# Antibody mutants against a four helix bundle protein

The target is a four helix bundle protein from the FCB group: MTHKDLEVYKLSLDLVEEIYSLTKDFPSSENYGLTSQLRRAAVSLPSNIAEGSSRGSTKDFIRFLNIASGSLSEVETQLIIAERIGYVAFPDTLKNNINSIQKMLYRLKQALTKKIND

The starting antibody Fv, with each chain numbered sequentially: VH: QVQLQQSGPRLVRPSQTLSLTCAISGDSISNKYAGWSWIRQSPSRGLEWLGRTLRIGGWSNDYAVSVKSRITVNPDTSRNQFTLQLNSVTPEDTALYYCARSNPGDNGLGGELAYWGQGTLVTVSS VL: QSALTQPASVSGSPGQSITISCTGTSSDIEFNDFISWYQQHPDKAPKVLLYEVSKRPSGVSSRFSGSKSGNTASLTISGLQAEDQADYHCSSNGLFGGSVFGGGTKLTVL

Computed backbone of the complex, before any changes:
């Protein structure tokens, strides 16, 4: 059983694809600004899930899942910014995807926390 | 609107492969985030989720632990359908088999099974 | 046998409210928002009544409501009607995909 089997990891990879697709239409003046920042935050999400999973310590896994949650919040905030400045409409399907990832990260962290206390 | 039509044999001999097909209309099997599942129902076990295929990035499959060694679920994009193959069946595999699609608004992951086929009663007996 | 426990049967009279319970682990219920309820009439496929604990799809009566407390999810049917007589199934999605179902509850309307 690896991180590749987790629902949250699969959905996180899809979020990365969506961000790269959405940011293709951003102005070229943003190539090293908002475009770069969004893509970096998006990639960090599944990357931290994978790294935490490979560490062999449940406490480390939870720590990396917290970092992943932070990256997700960064993506959401930067999409709100992109919408407010007129680069893209923030699609409802993407809002739903982010919300599902948030819920799945919470559930995974709670299950791992319970494992430590048992 | 979205409709799932099942087909396949209703009698299968023990040790053989159970094969069922679910044809999709009103949607595409390549619909991102929709999960395309097989579920079975018997008096002794109730509803039992067996497995799914979904398009998230590439094609991904998930199988219930109880059947993982024997099951394959395959998408067929050219015919807009998906199939169940369950190998090495025994009389305990006798059940009413359903195909179902999860609601795309729930991103195909962890979502409810919003559309169901009509069901196919499959008997495994010699 | 099933990961989620439901009563085998419940009954009520027209106009009453009834509640069907679905109990599981903390991972399957308490920490999980991806919980659904299905209604199944005889010889018919299941039909979704509720998803994400308490959300109703379009076309489902507001007489059906859902809640969760601790390790138990609940379906409440108010203003019970004859056509509510059916089997009811709860489900919870897994961390690794898929669904687990309760054993089902037969509702009899007296």
């Amino acid at each position: 059983m690896t991180h590749k089997d987790l629902e949250v990891y699969k959905l996180s990879l899809d979020l990365v694809e969506e961000i790269y697709s959405l940011t293709k239409d951003f102005p070229s003046s943003e190539n090293y600004g908002l475009t770069s920042q969004l893509r970096r935050a998006a990639v960090s999400l599944p990357s931290n899930i994978a790294e935490g999973s490979s560490r062999g310590s449940t406490k480390d896994f939870i720590r990396f899942l917290n970092i992943a949650s932070g990256s997700l919040s960064e993506v959401e905030t930067q999409l709100i910014i992109a919408e407010r400045i007129g680069y893209v409409a923030f699609p409802d399907t993407l809002k739903n995807n982010i919300n599902s990832i948030q819920k799945m990260l919470y559930r995974l962290k709670q299950a791992l926390t319970k494992k430590i206390n048992d | 609107q979205v409709q799932l039509q099942q087909s396949g044999p209703r009698l299968v001999r023990p040790s053989q492969t159970l094969s069922l097909t679910c044809a999709i209309s009103g949607d595409s099997i390549s619909n991102k985030y929709a999960g395309w599942s097989w579920i079975r129902q018997s008096p002794s076990r109730g509803l039992e989720w067996l497995g799914r295929t979904l398009r998230i990035g590439g094609w991904s499959n998930d199988y219930a632990v109880s059947v993982k060694s024997r099951i394959t679920v395959n998408p067929d994009t050219s015919r807009n359908q998906f199939t169940l193959q369950l190998n090495s069946v025994t009389p305990e595999d006798t059940a009413l088999y359903y195909c179902a699609r999860s609601n795309p608004g729930d991103n195909g992951l962890g979502g409810e099974l919003a559309y169901w086929g009509q069901g196919t009663l499959v008997t495994v007996s010699s | 046998q099933s990961a989620l426990t439901q009563p085998a049967s419940v009954s009520g009279s027209p106009g009453q409210s009834i509640t069907i319970s679905c109990t599981g682990t903390s991972s399957d219920i308490e920490f999980n928002d991806f919980i659904s309820w299905y209604q199944q009439h005889p010889d018919k496929a299941p039909k979704v009544l509720l998803y994400e604990v308490s959300k109703r799809p379009s076309g489902v009566s507001s007489r059906f409501s859902g809640s969760k407390s601790g390790n138990t999810a609940s379906l409440t049917i108010s203003g019970l009607q004859a056509e509510d007589q059916a089997d009811y199934h709860c489900s919870s999605n897994g961390l690794f995909g898929g669904s687990v179902f309760g054993g089902g509850t037969k509702l009899t309307v007296l």

All structures and binding outcomes here are computed predictions, not measurements.

## Mutant 1

Light Asn32 lies against target Arg107 and hydrogen-bonds to it. Does serine in place of Asn32 make the antibody bind better?

No, predicted binding is far worse, and the starting design remains the current lead. The mutant has no reliable modelled pose, so its contacts are unknown. Serine may be too short to hold the arginine as asparagine does.

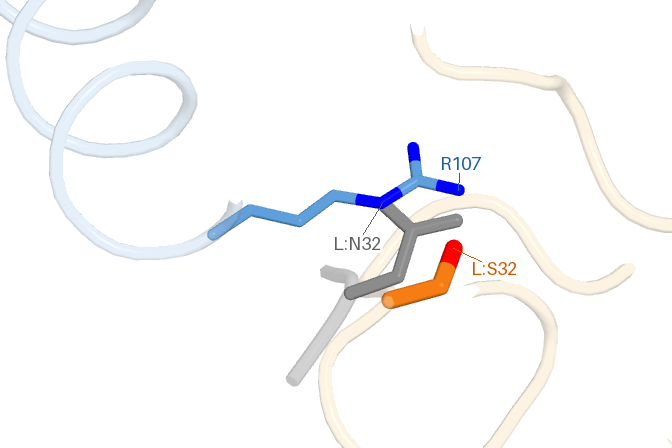
Serine (orange) in place of light Asn32 (gray), with target Arg107 (blue). Here and below, any dashes link polar atoms that lie close in one sampled model; only those that persist from model to model count as bonds in the text.

## Mutant 2

Light Phe31 rests against target Arg107 and Gln110. With histidine in place of Phe31, would the complex be more or less stable?

Much less stable, by prediction, and the mutation is dropped. No dependable structure emerges. A smaller, more polar ring probably covers the hydrocarbon stretches of these long target side chains less well.

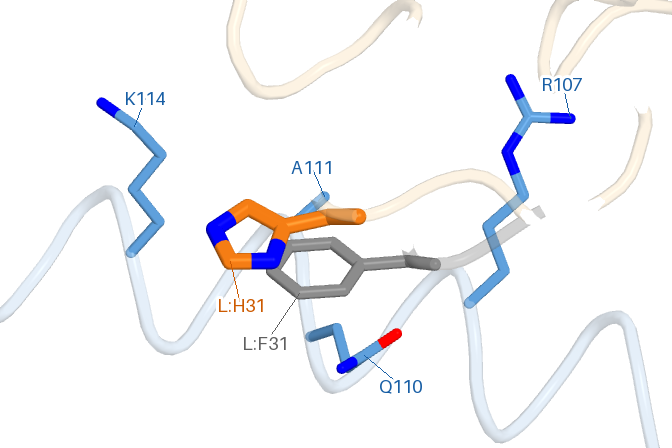
Histidine in place of light Phe31, with target Arg107, Gln110, Ala111 and Lys114.

## Mutant 3

Heavy Asp106, in CDR-H3, has no lasting contact with the target. Is it correct that leucine in place of Asp106 outperforms the current lead?

Correct; it is predicted to bind better and becomes the current lead. The leucine only grazes target Leu11 and Ser100, but heavy Asn107 gains a hydrogen bond to target Asp14, and heavy Leu109 settles against target Lys10. Removing a negative charge near an acidic helix may let the loop sit more favorably.

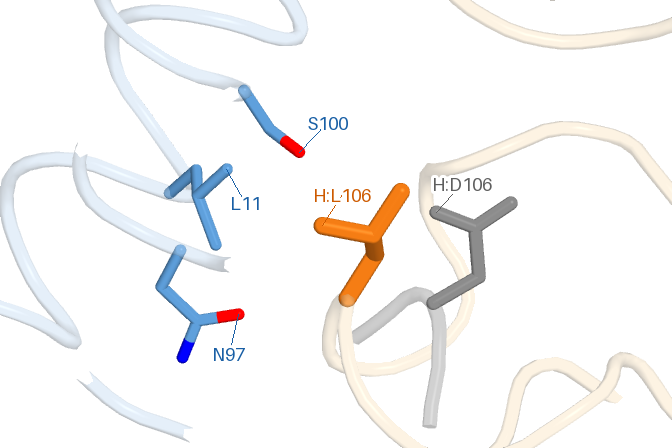
Leucine in place of heavy Asp106, with target Leu11, Asn97 and Ser100 and the earlier antibody overlaid on the new pose.

## Mutant 4

Light Gly97, in CDR-L3, just brushes target Glu7. Does serine in place of Gly97 raise binding?

It doesn't; it lowers predicted binding sharply, so glycine stays. The mutant cannot be placed on the target with confidence. The loop may need a backbone shape that only glycine adopts easily, or may lack room for a side chain.

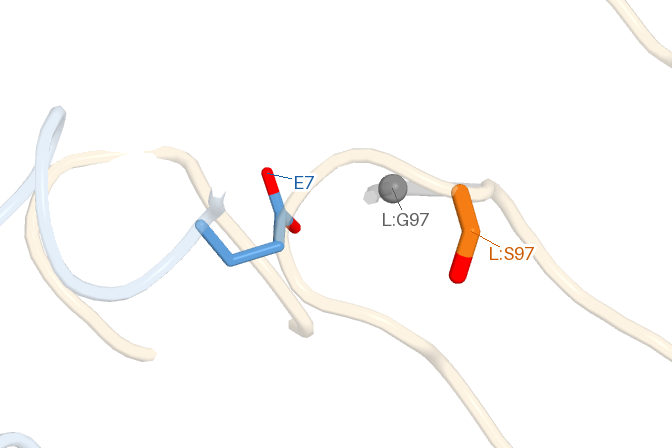
Serine in place of light Gly97, overlaid on the earlier design's pose beside target Glu7.

## Mutant 5

Heavy Ile56, in CDR-H2, sits against target Lys10 and Asp14. True or false: would leucine in place of Ile56 favor binding?

False; computed binding is about the same, and isoleucine is kept. Leucine meets the same residues, which suggests that either branching pattern supplies adequate nonpolar surface here.

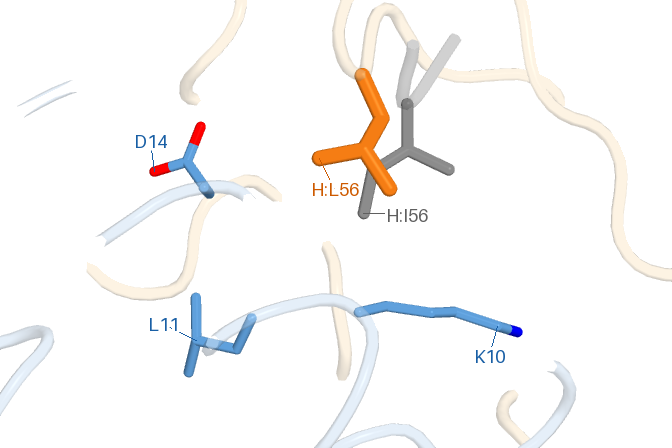
Leucine in place of heavy Ile56, with target Lys10, Leu11 and Asp14.

## Mutant 6

In the current lead, heavy Lys32 of CDR-H1 makes only glancing contact with target Glu17. Does arginine in place of Lys32 improve binding?

No, predicted binding stays about level, and lysine remains. Arginine forms salt bridges with target Asp14 and Glu18 and a hydrogen bond to the Asp14 backbone. These contacts bring no evident gain, perhaps because lysine already offers this acidic patch a positive charge.

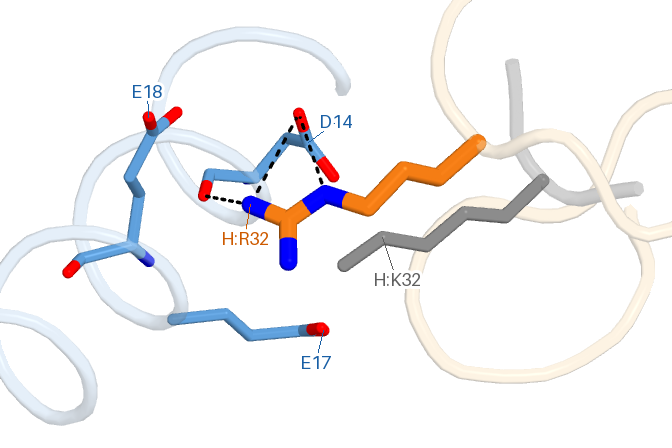
Arginine in place of heavy Lys32, with target Asp14, Glu17 and Glu18.

## Mutant 7

Heavy Gly111, in CDR-H3, does not consistently touch the target. Would histidine in place of Gly111 make the complex more or less stable?

More stable, as modelled, and this mutant becomes the current lead. Histidine lies against target Glu7 and hydrogen-bonds to it. Heavy Tyr33 gains contact with target Leu11 and Asp14, including a hydrogen bond to the latter, although heavy Ile56 loses touch with Asp14. Close approaches between like charges also disappear: heavy Arg52 with target Lys10, and heavy Asp62 with target Glu7. The new hold on Glu7 plausibly helps seat the heavy chain.

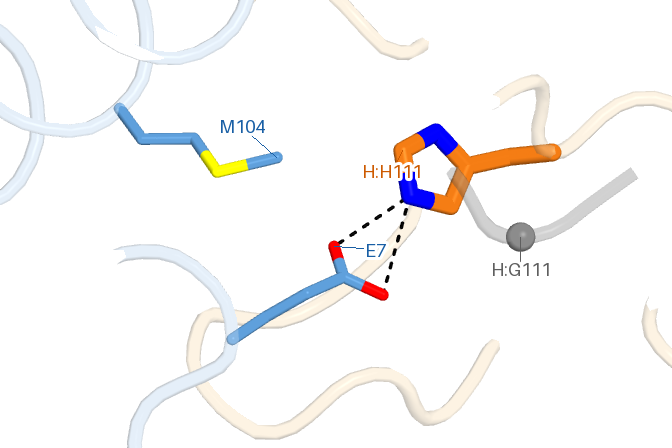
Histidine in place of heavy Gly111, with target Glu7 and Met104.

## Mutant 8

Heavy Leu109 nestles against target Glu7 and Leu11, while its backbone hydrogen-bonds to target Asn96 and Asn97. Is it correct that lysine in place of Leu109 beats the current lead?

Incorrect; it is predicted to bind far worse and is set aside. Lysine finds no steady partner. Heavy Lys32 and Tyr33 lose their bonds to target Asp14, and Tyr33 also leaves Leu11. A new hydrogen bond from light Asn93 to target Arg107 does not compensate. The likely problem is the cost of burying a charge beside nonpolar Leu11.

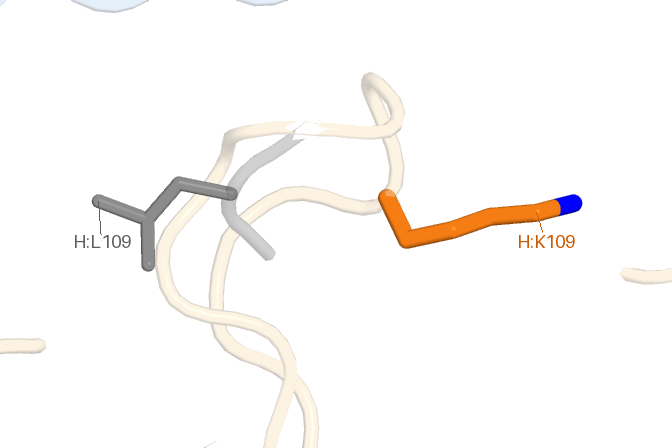
Lysine in place of heavy Leu109, with the earlier antibody overlaid on the new pose and no target residue near enough to draw.

## Mutant 9

Heavy Asn107 leans on target Asn96 and bonds to it through its own backbone. Does isoleucine in place of Asn107 raise binding?

It doesn't; expected binding falls steeply, and asparagine stays. Isoleucine merely skims target Asn97 and Ser100. Backbone hydrogen bonds vanish between heavy Leu109 and target Asn96 and Asn97, and between heavy Gly57 and target Asp14, though some contacts form elsewhere. A branched, nonpolar side chain probably disturbs how CDR-H3 fits this polar surface.

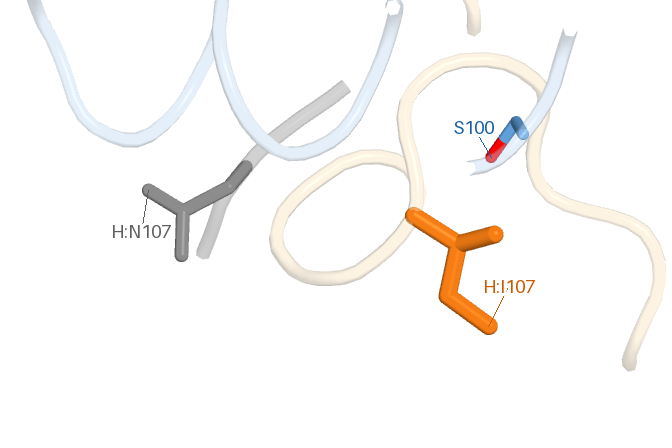
Isoleucine in place of heavy Asn107, with target Ser100 and the earlier antibody overlaid on the new pose.

## Mutant 10

In the current lead, heavy Lys32 now forms a salt bridge with target Asp14. True or false: would asparagine in place of Lys32 favor binding?

False; it is predicted to weaken binding, so lysine is retained. Asparagine makes no lasting target contact, and the backbone bonding to target Asn96 shifts from heavy Asn107 and Leu109 to heavy Leu106. Since arginine is tolerated here, a long, positive side chain seems to be what matters.

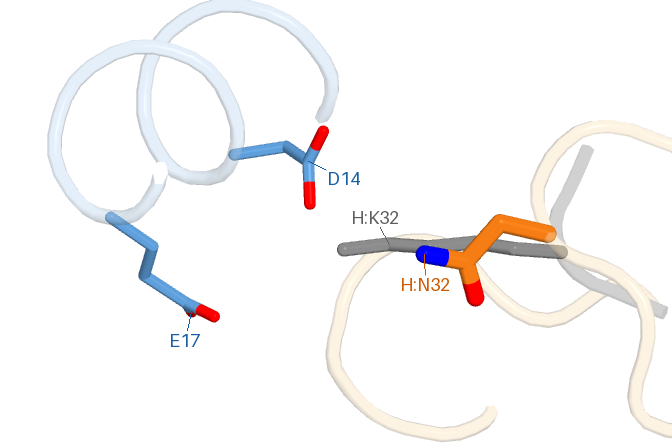
Asparagine in place of heavy Lys32, with target Asp14 and Glu17.

## Mutant 11

Light Phe96 presses against Met1, Asp5 and Leu6 at the target's amino terminus. Does arginine in place of Phe96 make the antibody bind better?

No, computed binding is much worse, and the current lead stands. There is no trustworthy pose to inspect. Arginine could in principle pair with Asp5, but it probably cannot replace an aromatic ring against methionine and leucine.

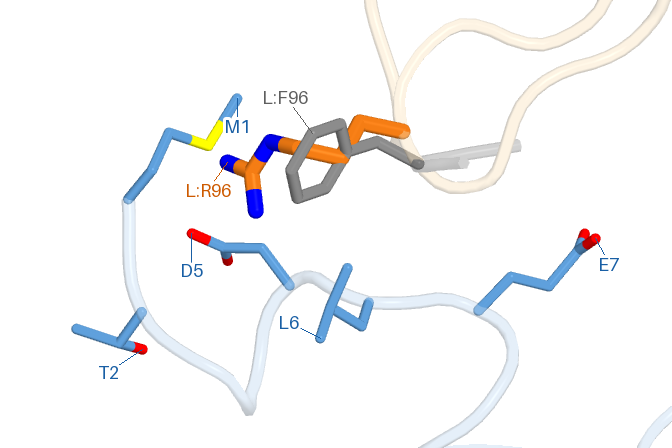
Arginine in place of light Phe96, overlaid on the earlier design's pose with target Met1, Thr2, Asp5, Leu6 and Glu7.

## Mutant 12

Heavy Arg52, in CDR-H2, makes a salt bridge with target Glu7. With isoleucine in place of Arg52, would the complex be more or less stable?

Far less stable, the prediction says, so arginine stays. The modelled placement is too uncertain to show contacts. Isoleucine has neither the reach nor the charge for a salt bridge, which presumably leaves Glu7 without an important partner.

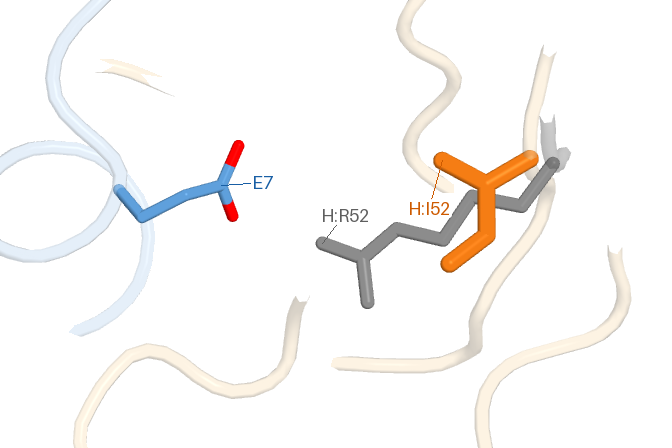
Isoleucine in place of heavy Arg52, with target Glu7.

## Mutant 13

Heavy His111 touches and hydrogen-bonds to target Glu7. Is it correct that serine in place of His111 outperforms the current lead?

Incorrect; it underperforms in predicted binding, and histidine is kept. Serine has no stable target contact, and heavy Tyr33 loses its hold on target Leu11 and Asp14, although heavy Lys32 gains a salt bridge with target Glu18. Like glycine, serine appears too small to reach Glu7.

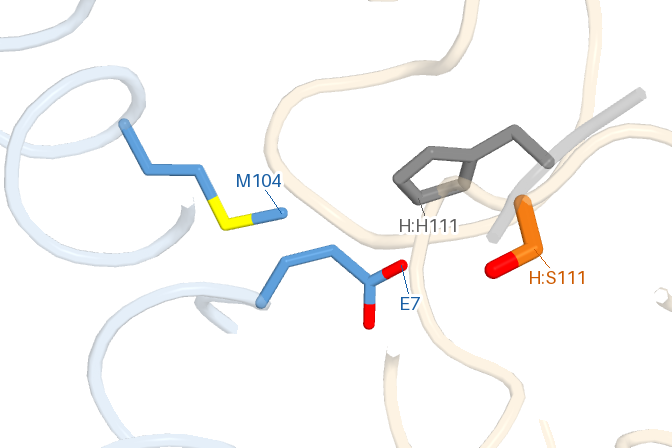
Serine in place of heavy His111, with target Glu7 and Met104.

## Mutant 14

Light Gly94, in CDR-L3, has only faint contact with target Arg107. Does threonine in place of Gly94 raise binding?

It does, by prediction, and this mutant becomes the current lead. Threonine itself only brushes target Glu7 and Arg107. Elsewhere, heavy Lys32 gains a salt bridge with target Glu18, heavy Ile56 meets target Asp14, and light Asn32 hydrogen-bonds to target Arg107. Some contacts are lost, including that of light Leu95 with target Leu108. Threonine may steady the loop, but the contacts do not clearly explain the gain.

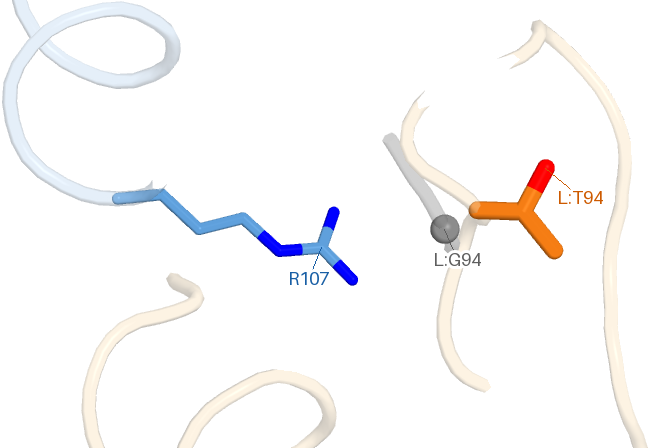
Threonine in place of light Gly94, with target Arg107.

## Mutant 15

Light Asp33 lies against target Lys103 and forms a salt bridge with it. True or false: would asparagine in place of Asp33 favor binding?

False; modelled binding is weaker, and aspartate stays. Asparagine still touches Lys103 but loses the salt bridge, and heavy Asn107 loses its backbone bond to target Asn96. Because aspartate and asparagine are so close in shape, the missing charge is the likely cause.

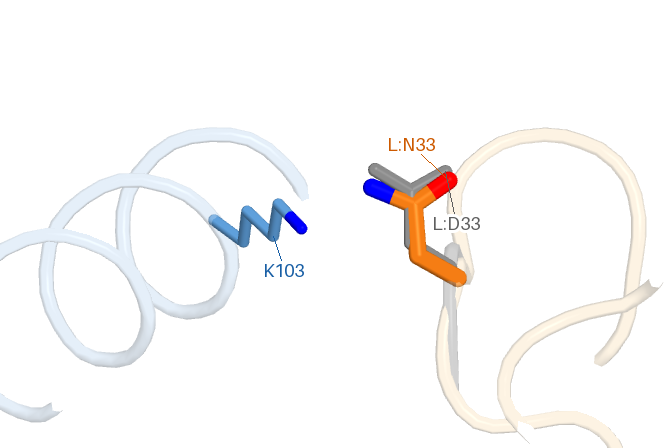
Asparagine in place of light Asp33, with target Lys103.

## The overall best design

The best design carries leucine in place of heavy Asp106, histidine in place of heavy Gly111 and threonine in place of light Gly94. It is predicted to bind far better than the start, with a confidently modelled interface.

Its sequence: VH: QVQLQQSGPRLVRPSQTLSLTCAISGDSISNKYAGWSWIRQSPSRGLEWLGRTLRIGGWSNDYAVSVKSRITVNPDTSRNQFTLQLNSVTPEDTALYYCARSNPGLNGLGHELAYWGQGTLVTVSS VL: QSALTQPASVSGSPGQSITISCTGTSSDIEFNDFISWYQQHPDKAPKVLLYEVSKRPSGVSSRFSGSKSGNTASLTISGLQAEDQADYHCSSNTLFGGSVFGGGTKLTVL

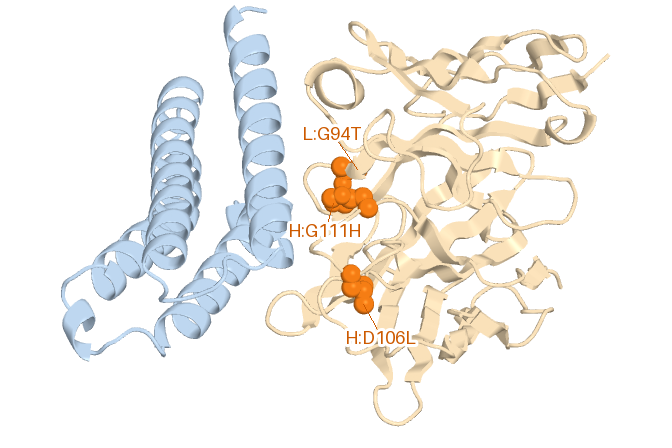
The whole final complex, with the target pale blue, the antibody pale orange and the mutated side chains as orange spheres.

## What does this target want from a binder?

The predictions favor complementary charges: heavy Arg52 opposite target Glu7, lysine or arginine at heavy 32 near target Asp14 and Glu18, and light Asp33 opposite target Lys103. They also favor polar side chains with enough reach, as with heavy His111 at target Glu7 and light Asn32 at target Arg107. Light Asp28 adds a salt bridge to Arg107, though no mutant tests it.

Nonpolar contact comes from light Phe31 along target Arg107 and Gln110, light Phe96 at the target's amino terminus, heavy Leu109 on target Leu11, and isoleucine or leucine at heavy 56. Within the loops, the predictions prefer heavy Leu106 and Asn107 and light Thr94 and Gly97, possibly for their effect on loop shape.

They argue against putting charges at heavy 109 or light 96, removing salt bridges, shortening hydrogen-bonding side chains, making the ring at light 31 more polar, placing isoleucine at heavy 107, or giving light Gly97 even a small side chain.